# Designing a nanobody against flagellar FliJ

The target is FliJ from Bacillaceae, a helical protein of the flagellar export machinery. The site considered here lies along its helices.

Target sequence: MAGIQAFQKILFHQERLKKTAQMEYRQSVDQFETIATRLYQLLKKKEEVEVQYNYYLQSTGTVTTLATHHAYIDEIKNKINEMQVQVNQARTQMEEKQANLTNAHIEVKKFEKIIEKKQLDEKNIALYKEAKQLDETSMRQFLMNEIR

Starting nanobody: QVQLQESGGGLVQAGGSLRLSCTTSGFTSGILFMSWFRQAPGEEREFVGAIFALRGTTYYADSVKGRFTISRDNAKNTFYLQMNSLKTEDTAVYYCAALVATRTSGGTYNYQFYWGQGTQVTVSS

Modelled complex:
Amino acid sequence: MAGIQAFQKILFHQERLKKTAQMEYRQSVDQFETIATRLYQLLKKKEEVEVQYNYYLQSTGTVTTLATHHAYIDEIKNKINEMQVQVNQARTQMEEKQANLTNAHIEVKKFEKIIEKKQLDEKNIALYKEAKQLDETSMRQFLMNEIR
Amino acid sequence: QVQLQESGGGLVQAGGSLRLSCTTSGFTSGILFMSWFRQAPGEEREFVGAIFALRGTTYYADSVKGRFTISRDNAKNTFYLQMNSLKTEDTAVYYCAALVATRTSGGTYNYQFYWGQGTQVTVSS
């Protein structure tokens, strides 16, 4: 029927949109995890360098050596602050892609239900018409037998 | 505040198995990335493995690959290190460490790194 075919065309389009949303979400998760891993590595590196710095403070380290390590720790802190911003940006993007995927899934389910109901309605109408025809045929056969 | 506590360490014979737990507390947002490190006496801390909480992707150091498995209890912010086929070389203090997301008042997240206190694993021959 034209109505069901129109909804099937819409469903096909919605399924393609859902596939795109799935791919974008997966890419955003990969991106988020990559950026978060870089932040983790910087935070770990900062801890390691701070331990070395404290060791030099307790030993015979020179003023130049201590100043060099302190400057390096400050550079790592700056990179950490930059990565905090990037991780948050990637998380926001990931959350947006997740919402888009959820919405696309809902749209696919909506049209699947519409099509299922229309198919069921067509089946029920056909079954009703068959039963009515069978009742009419049976009544006609009964009446014909009564005439003999 | 945020605290990480390892448990499950002890003495085990070579070839044996042991499961470590890392229990976390004081979070409002949760752990994004958890890792296990170990440190033998006189040595630097060595990466053992890590897990992303979101998808459960794991990474392992070559020295433990195939023998150790990291897993998560999804409901409890508890992470495990299952150690099988243990060798004397695995003897160390084992630490969990975590990248923790804490929601700020501005609606973003602050990501901070935390260490646990460590648990001793001793593998005898």
């Amino acid at each position: 029927m034209a109505g069901i075919q129109a909804f099937q065309k819409i469903l096909f389009h919605q399924e393609r949109l859902k596939k795109t949303a799935q791919m974008e979400y997966r890419q955003s998760v990969d991106q988020f995890e990559t950026i978060a891993t870089r932040l983790y590595q910087l935070l770990k590196k900062k801890e390691e360098v701070e331990v070395q710095y404290n060791y030099y403070l307790q030993s015979t380290g020179t003023v130049t050596t201590l100043a060099t390590h302190h400057a390096y720790i400050d550079e790592i802190k700056n990179k950490i602050n930059e990565m905090q911003v990037q991780v948050n940006q990637a998380r926001t993007q990931m959350e947006e892609k997740q919402a888009n995927l959820t919405n696309a899934h809902i749209e696919v389910k909506k049209f699947e239900k519409i099509i299922e109901k229309k198919q069921l309605d067509e089946k029920n109408i056909a079954l009703y018409k068959e039963a009515k025809q069978l009742d009419e045929t049976s009544m006609r056969q009964f009446l014909m037998n009564e005439i003999r | 505040q945020v605290q990480l506590q390892e448990s499950g360490g002890g003495l085990v014979q070579a070839g044996g198995s042991l499961r470590l737990s890392c229990t976390t507390s004081g979070f409002t947002s949760g752990i994004l990335f958890m890792s296990w490190f170990r440190q033998a006496p006189g040595e630097e801390r060595e990466f053992v493995g890590a897990i992303f909480a979101l998808r459960g992707t794991t990474y392992y150091a070559d020295s433990v690959k195939g023998r150790f498995t990291i897993s998560r209890d999804n409901a409890k912010n508890t992470f495990y290190l299952q150690m099988n086929s243990l060798k004397t070389e695995d003897t160390a203090v084992y630490y969990c460490a975590a990248l923790v997301a804490t929601r700020t008042s501005g609606g973003t997240y602050n990501y901070q790194f935390y260490w646990g206190q460590g648990t001793q694993v001793t593998v005898s021959s």

The site spans target residues from V29 to Q52 and from Q84 to R91, mixing hydrophobic, polar and charged side chains. All structures and binding effects described here are computed, not measured.

Numbering is sequential along each chain and follows no antibody scheme. Substitutions are always in the binder, and each variant is compared with the reference, the best design so far. The starting nanobody has no reliable pose on FliJ, so what its residues touch is unknown.

## CDR3 and its neighbouring loops

Q: If I31L in CDR1 and Y111V in CDR3 are the only differences from the reference, does binding stay the same?

A: No, it is predicted to decrease. The variant has no reliable pose either, so contacts cannot explain the loss.

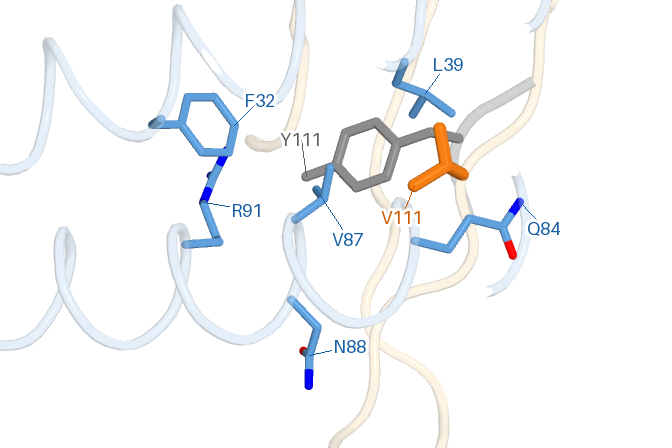
Y111V is shown near target L39, Q84 and V87, with the old side chain gray, the new one orange and target residues blue. Only one of the repeated predictions is pictured each time, with dashes for its possible hydrogen bonds; the text counts only contacts that most of the models share.

Q: Are L99W and F113M, both in CDR3, positive, negative or null for affinity?

A: Negative, by prediction. One adds a bulky ring and the other removes a ring, so the loop's shape may suffer.

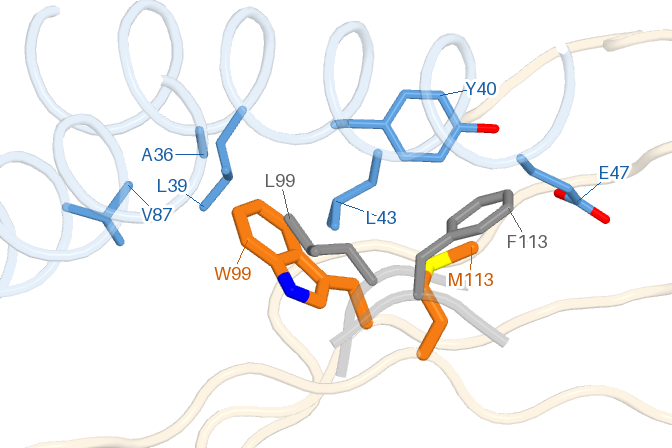
L99W and F113M appear with target Y40, L43 and E47.

Q: What happens to binding with S35G in CDR1 and Y109P in CDR3?

A: Predicted binding gets weaker. Glycine loosens a backbone and proline restricts it, and either could disturb a loop.

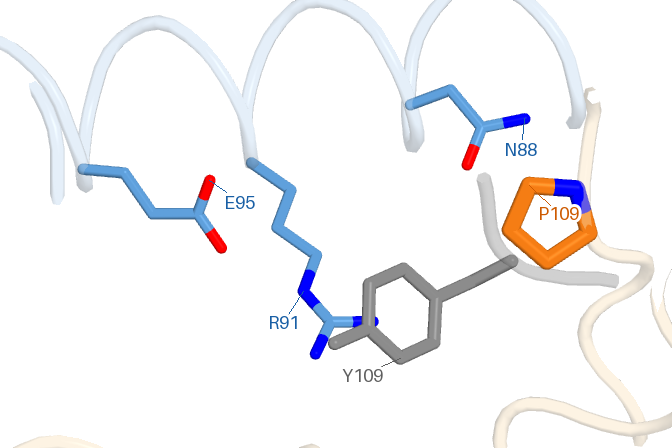
Y109P is drawn with target N88, R91 and E95.

Q: With only Y109W and N110D in CDR3, does binding remain the same?

A: No, it is expected to fall. A larger ring and a negative charge arrive together, and their effects cannot be separated.

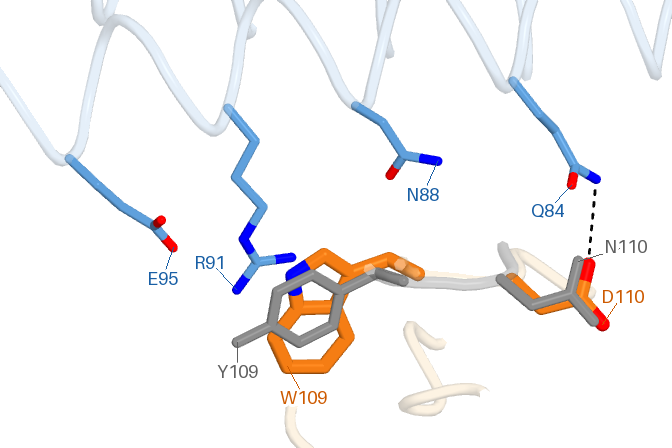
Y109W and N110D appear with target Q84, N88 and R91.

Q: How do F52L in CDR2 and Y111V in CDR3 rate for affinity?

A: Negative, the prediction suggests. Both replace rings with smaller aliphatic groups. Y111V now features in two losses, which casts suspicion on it.

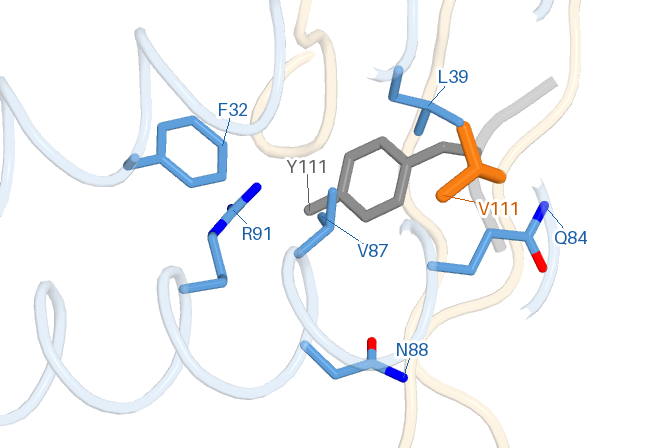
Y111V is shown among target F32, L39, Q84 and V87.

Q: What happens if CDR3 takes Y109W and Y111F?

A: Modelled binding weakens. Both positions stay aromatic but lose a hydroxyl, so keeping rings is apparently not enough here.

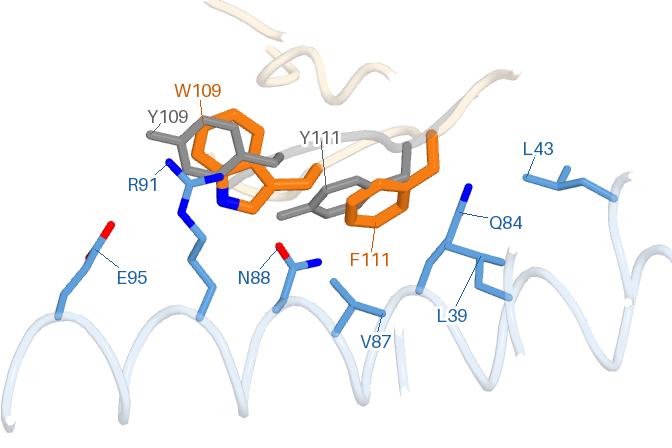
Y111F and Y109W are drawn with target L39, Q84, N88 and R91.

Q: If F52R in CDR2 and Y109K in CDR3 are the only changes, does binding hold steady?

A: Yes, it is predicted to stay about the same. Two positive side chains replace two rings, and they may be tolerated or may offset each other. The starting design remains the reference.

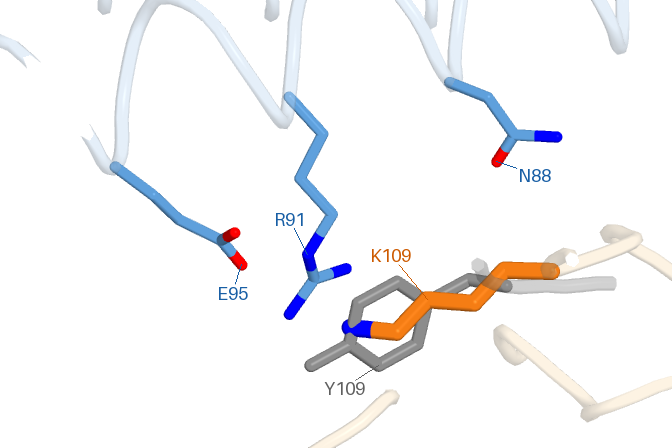
Y109K appears beside target N88, R91 and E95.

Q: Is F33I in CDR1 with Y111M in CDR3 positive, negative or null?

A: Negative for computed affinity. Losing two flat rings may remove useful packing surface, though no dependable pose confirms this.

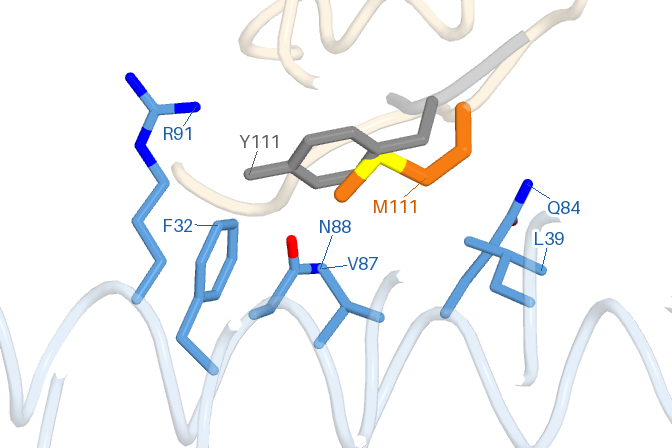
Y111M is shown with target L39, Q84 and V87.

Q: What becomes of binding with Y111L and F113L in CDR3?

A: It weakens in the prediction. Leucine is still hydrophobic, so size or shape may matter at one or both positions.

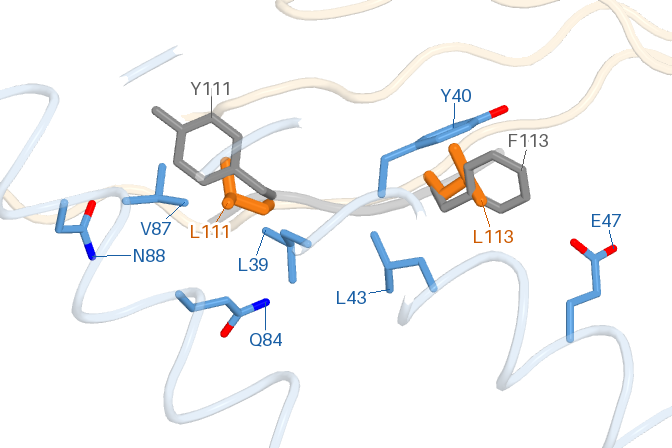
Y111L and F113L appear with target L39, Y40, L43 and Q84.

Q: Does binding stay the same with R55Y in CDR2 and Y109R in CDR3?

A: No, it is predicted to drop. Net charge is unchanged, which suggests that the placement of the charge or the ring matters.

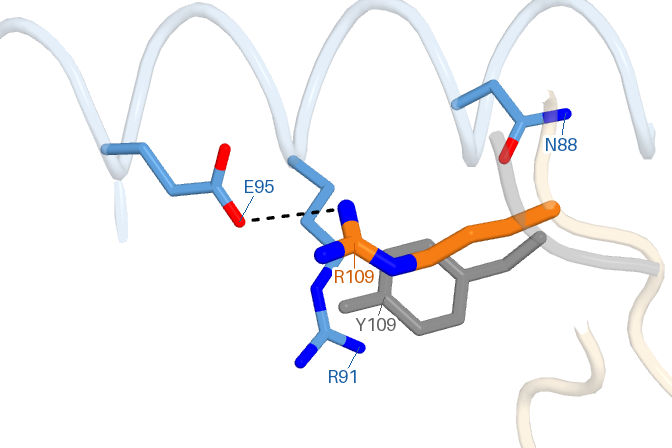
Y109R is drawn near target N88, R91 and E95.

Q: How do Y111A and Q112I in CDR3 rate?

A: Negative for predicted affinity. Alanine removes most of a large side chain, while isoleucine replaces a polar one. Either could be responsible.

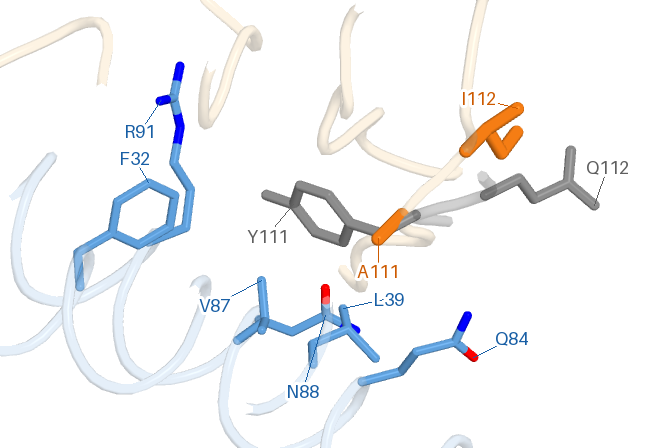
Y111A and Q112I are shown with target L39, Q84 and N88.

Q: What happens with F33M in CDR1 and T108S in CDR3?

A: Binding is expected to weaken. Both variants that remove the binder's F33 ring fare worse, hinting that it is useful, although neither changes it alone.

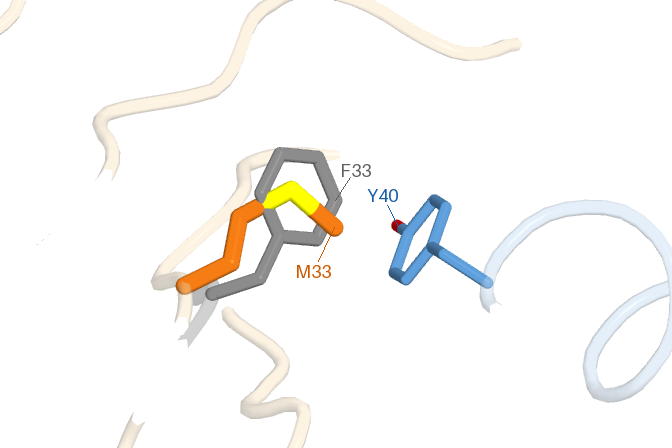
F33M appears beside target Y40.

Q: If F52M in CDR2 and L99R in CDR3 are the only differences, is binding unchanged?

A: No, computed binding decreases. Binder position 99 may suit leucine better than the larger arginine or tryptophan, but the accompanying substitutions cloud that inference.

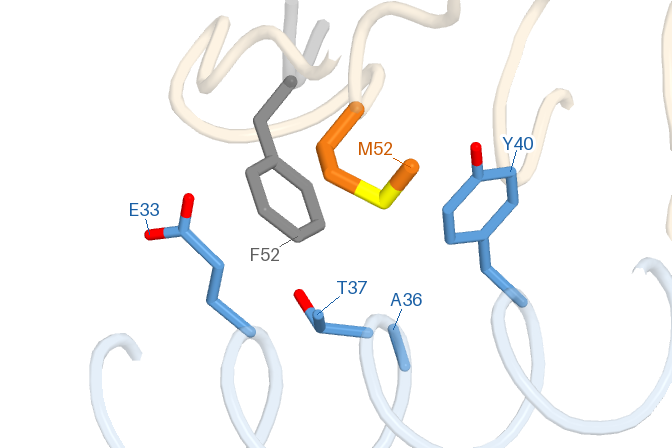
F52M is drawn with target E33, A36, T37 and Y40.

Q: Are L54V in CDR2 and Y109D in CDR3 positive, negative or null?

A: Negative, as modelled. One shortens a hydrophobic side chain and the other trades a ring for an acid. Without a settled pose, the cause stays open.

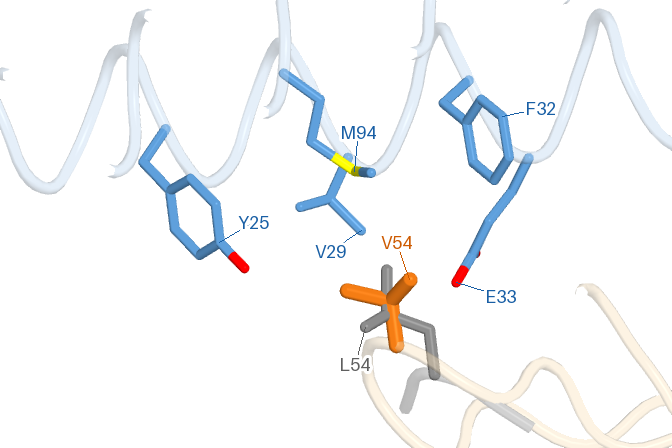
L54V is shown near target V29, F32 and E33.

Q: What do T57S in CDR2 and Y111I in CDR3 do to binding?

A: They weaken it in the prediction. Every variant replacing binder Y111 has lost ground, suggesting a preference for tyrosine there. The reference is still the starting design.

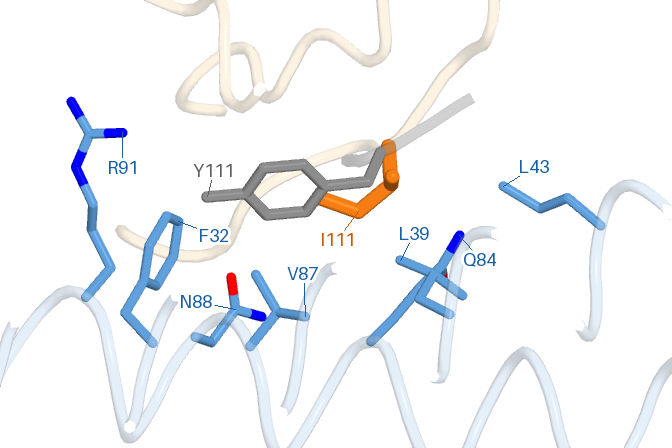
Y111I appears with target L39, L43 and Q84.

## CDR2 and the helix around target E33

Q: If F52N and A53L, neighbours in CDR2, are the only changes, does binding remain the same?

A: No, it is predicted to increase, and this variant becomes the reference. The nanobody now has a credible pose, in which its N52 rests against target E33 and its L53 makes no consistent contact with FliJ.

A small polar amide plausibly suits the acidic E33 better than a phenyl ring does. Binder L53 could help indirectly by shaping the loop, so the credit belongs to the pair.

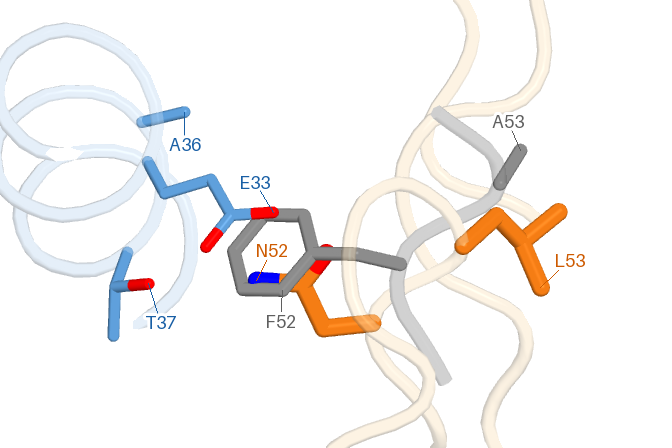
F52N and A53L are shown with target E33, A36 and T37.

## The loops facing target F32 and R91

Q: Binder L54 lies against target F32 and E33, while binder Y109 leans on target R91 and has a backbone hydrogen bond to target N88. How do L54I and Y109W rate for affinity?

A: Positive, by prediction, and both are carried into the reference. I54 and W109 keep the contacts of the residues they replace, while binder A50 loses its packing against target Y40.

With no new partners, the contacts do not explain the gain. Isoleucine's branching may fit target F32 better, or the broad indole may give target R91 more surface to lie on. Y109W also appears in two earlier losing variants, so any benefit from it may depend on the surrounding sequence or have been masked there.

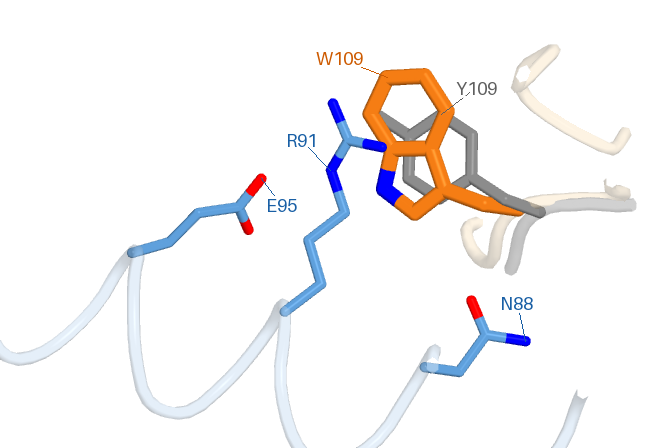
Y109W is drawn with target N88, R91 and E95.

Q: In CDR3, A101 only grazes target R91, and Q112 has no lasting contact with FliJ. What happens to binding with A101Q and Q112R?

A: Predicted binding improves, and the variant becomes the reference. Binder Q101 forms a hydrogen bond to target R91, while R112 also lacks a steady partner. In CDR2, T57 gains a hydrogen bond to target E33, and Y59 both hydrogen-bonds to and presses against target T37. The backbone hydrogen bond between binder W109 and target N88 is lost.

Glutamine reaches farther than alanine, and its amide oxygen can accept a hydrogen bond from arginine, which may account for part of the gain. The changes in CDR2 suggest that the whole nanobody settles a little differently. An indirect contribution from R112 cannot be excluded.

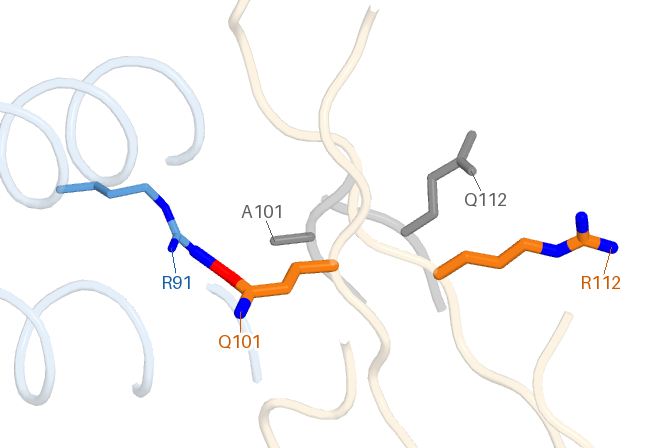
A101Q and Q112R appear with target R91.

## The whole interface

The best design carries F52N, A53L, L54I, A101Q, Y109W and Q112R. It is predicted to bind far better than the starting nanobody, although confidence in its modelled interface is only moderate.

Final sequence: QVQLQESGGGLVQAGGSLRLSCTTSGFTSGILFMSWFRQAPGEEREFVGAINLIRGTTYYADSVKGRFTISRDNAKNTFYLQMNSLKTEDTAVYYCAALVQTRTSGGTWNYRFYWGQGTQVTVSS

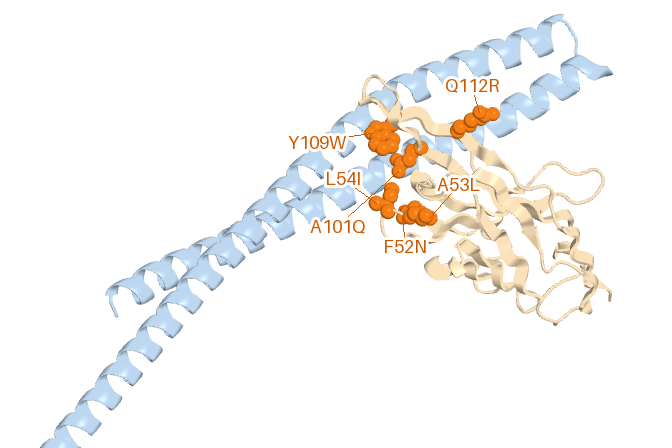
The final complex shows the target in pale blue and the binder in pale orange, with side chains that differ from the start as orange spheres.

## What FliJ wants from a binder

At the acidic patch around target D30 and E33, the predictions favor polar and positive side chains in CDR2. Binder R55 forms salt bridges with both acids and lies against target V29, while binder N52 and T57 hydrogen-bond to target E33. Beside them, a branched hydrophobic residue, binder I54, covers target F32.

In the middle of the site, the predictions favor keeping the original aromatic and aliphatic residues. Binder F33, L99 and F113 gather around target Y40, which also hydrogen-bonds to binder S35. Binder Y111 spans target L39, L43 and Q84, and binder Y59 engages target T37. The nanobody's framework joins in, with F37 and F47 against target K44.

At target R91, the favored arrangement is a large ring at binder position 109 and a neutral hydrogen-bond acceptor at 101.

The predictions argue against replacing binder Y111 and, more tentatively, against removing the rings at 33 and 113, enlarging L99 or giving up the charge at 55. Every substitution comes as part of a pair, so these preferences for single positions remain inferences.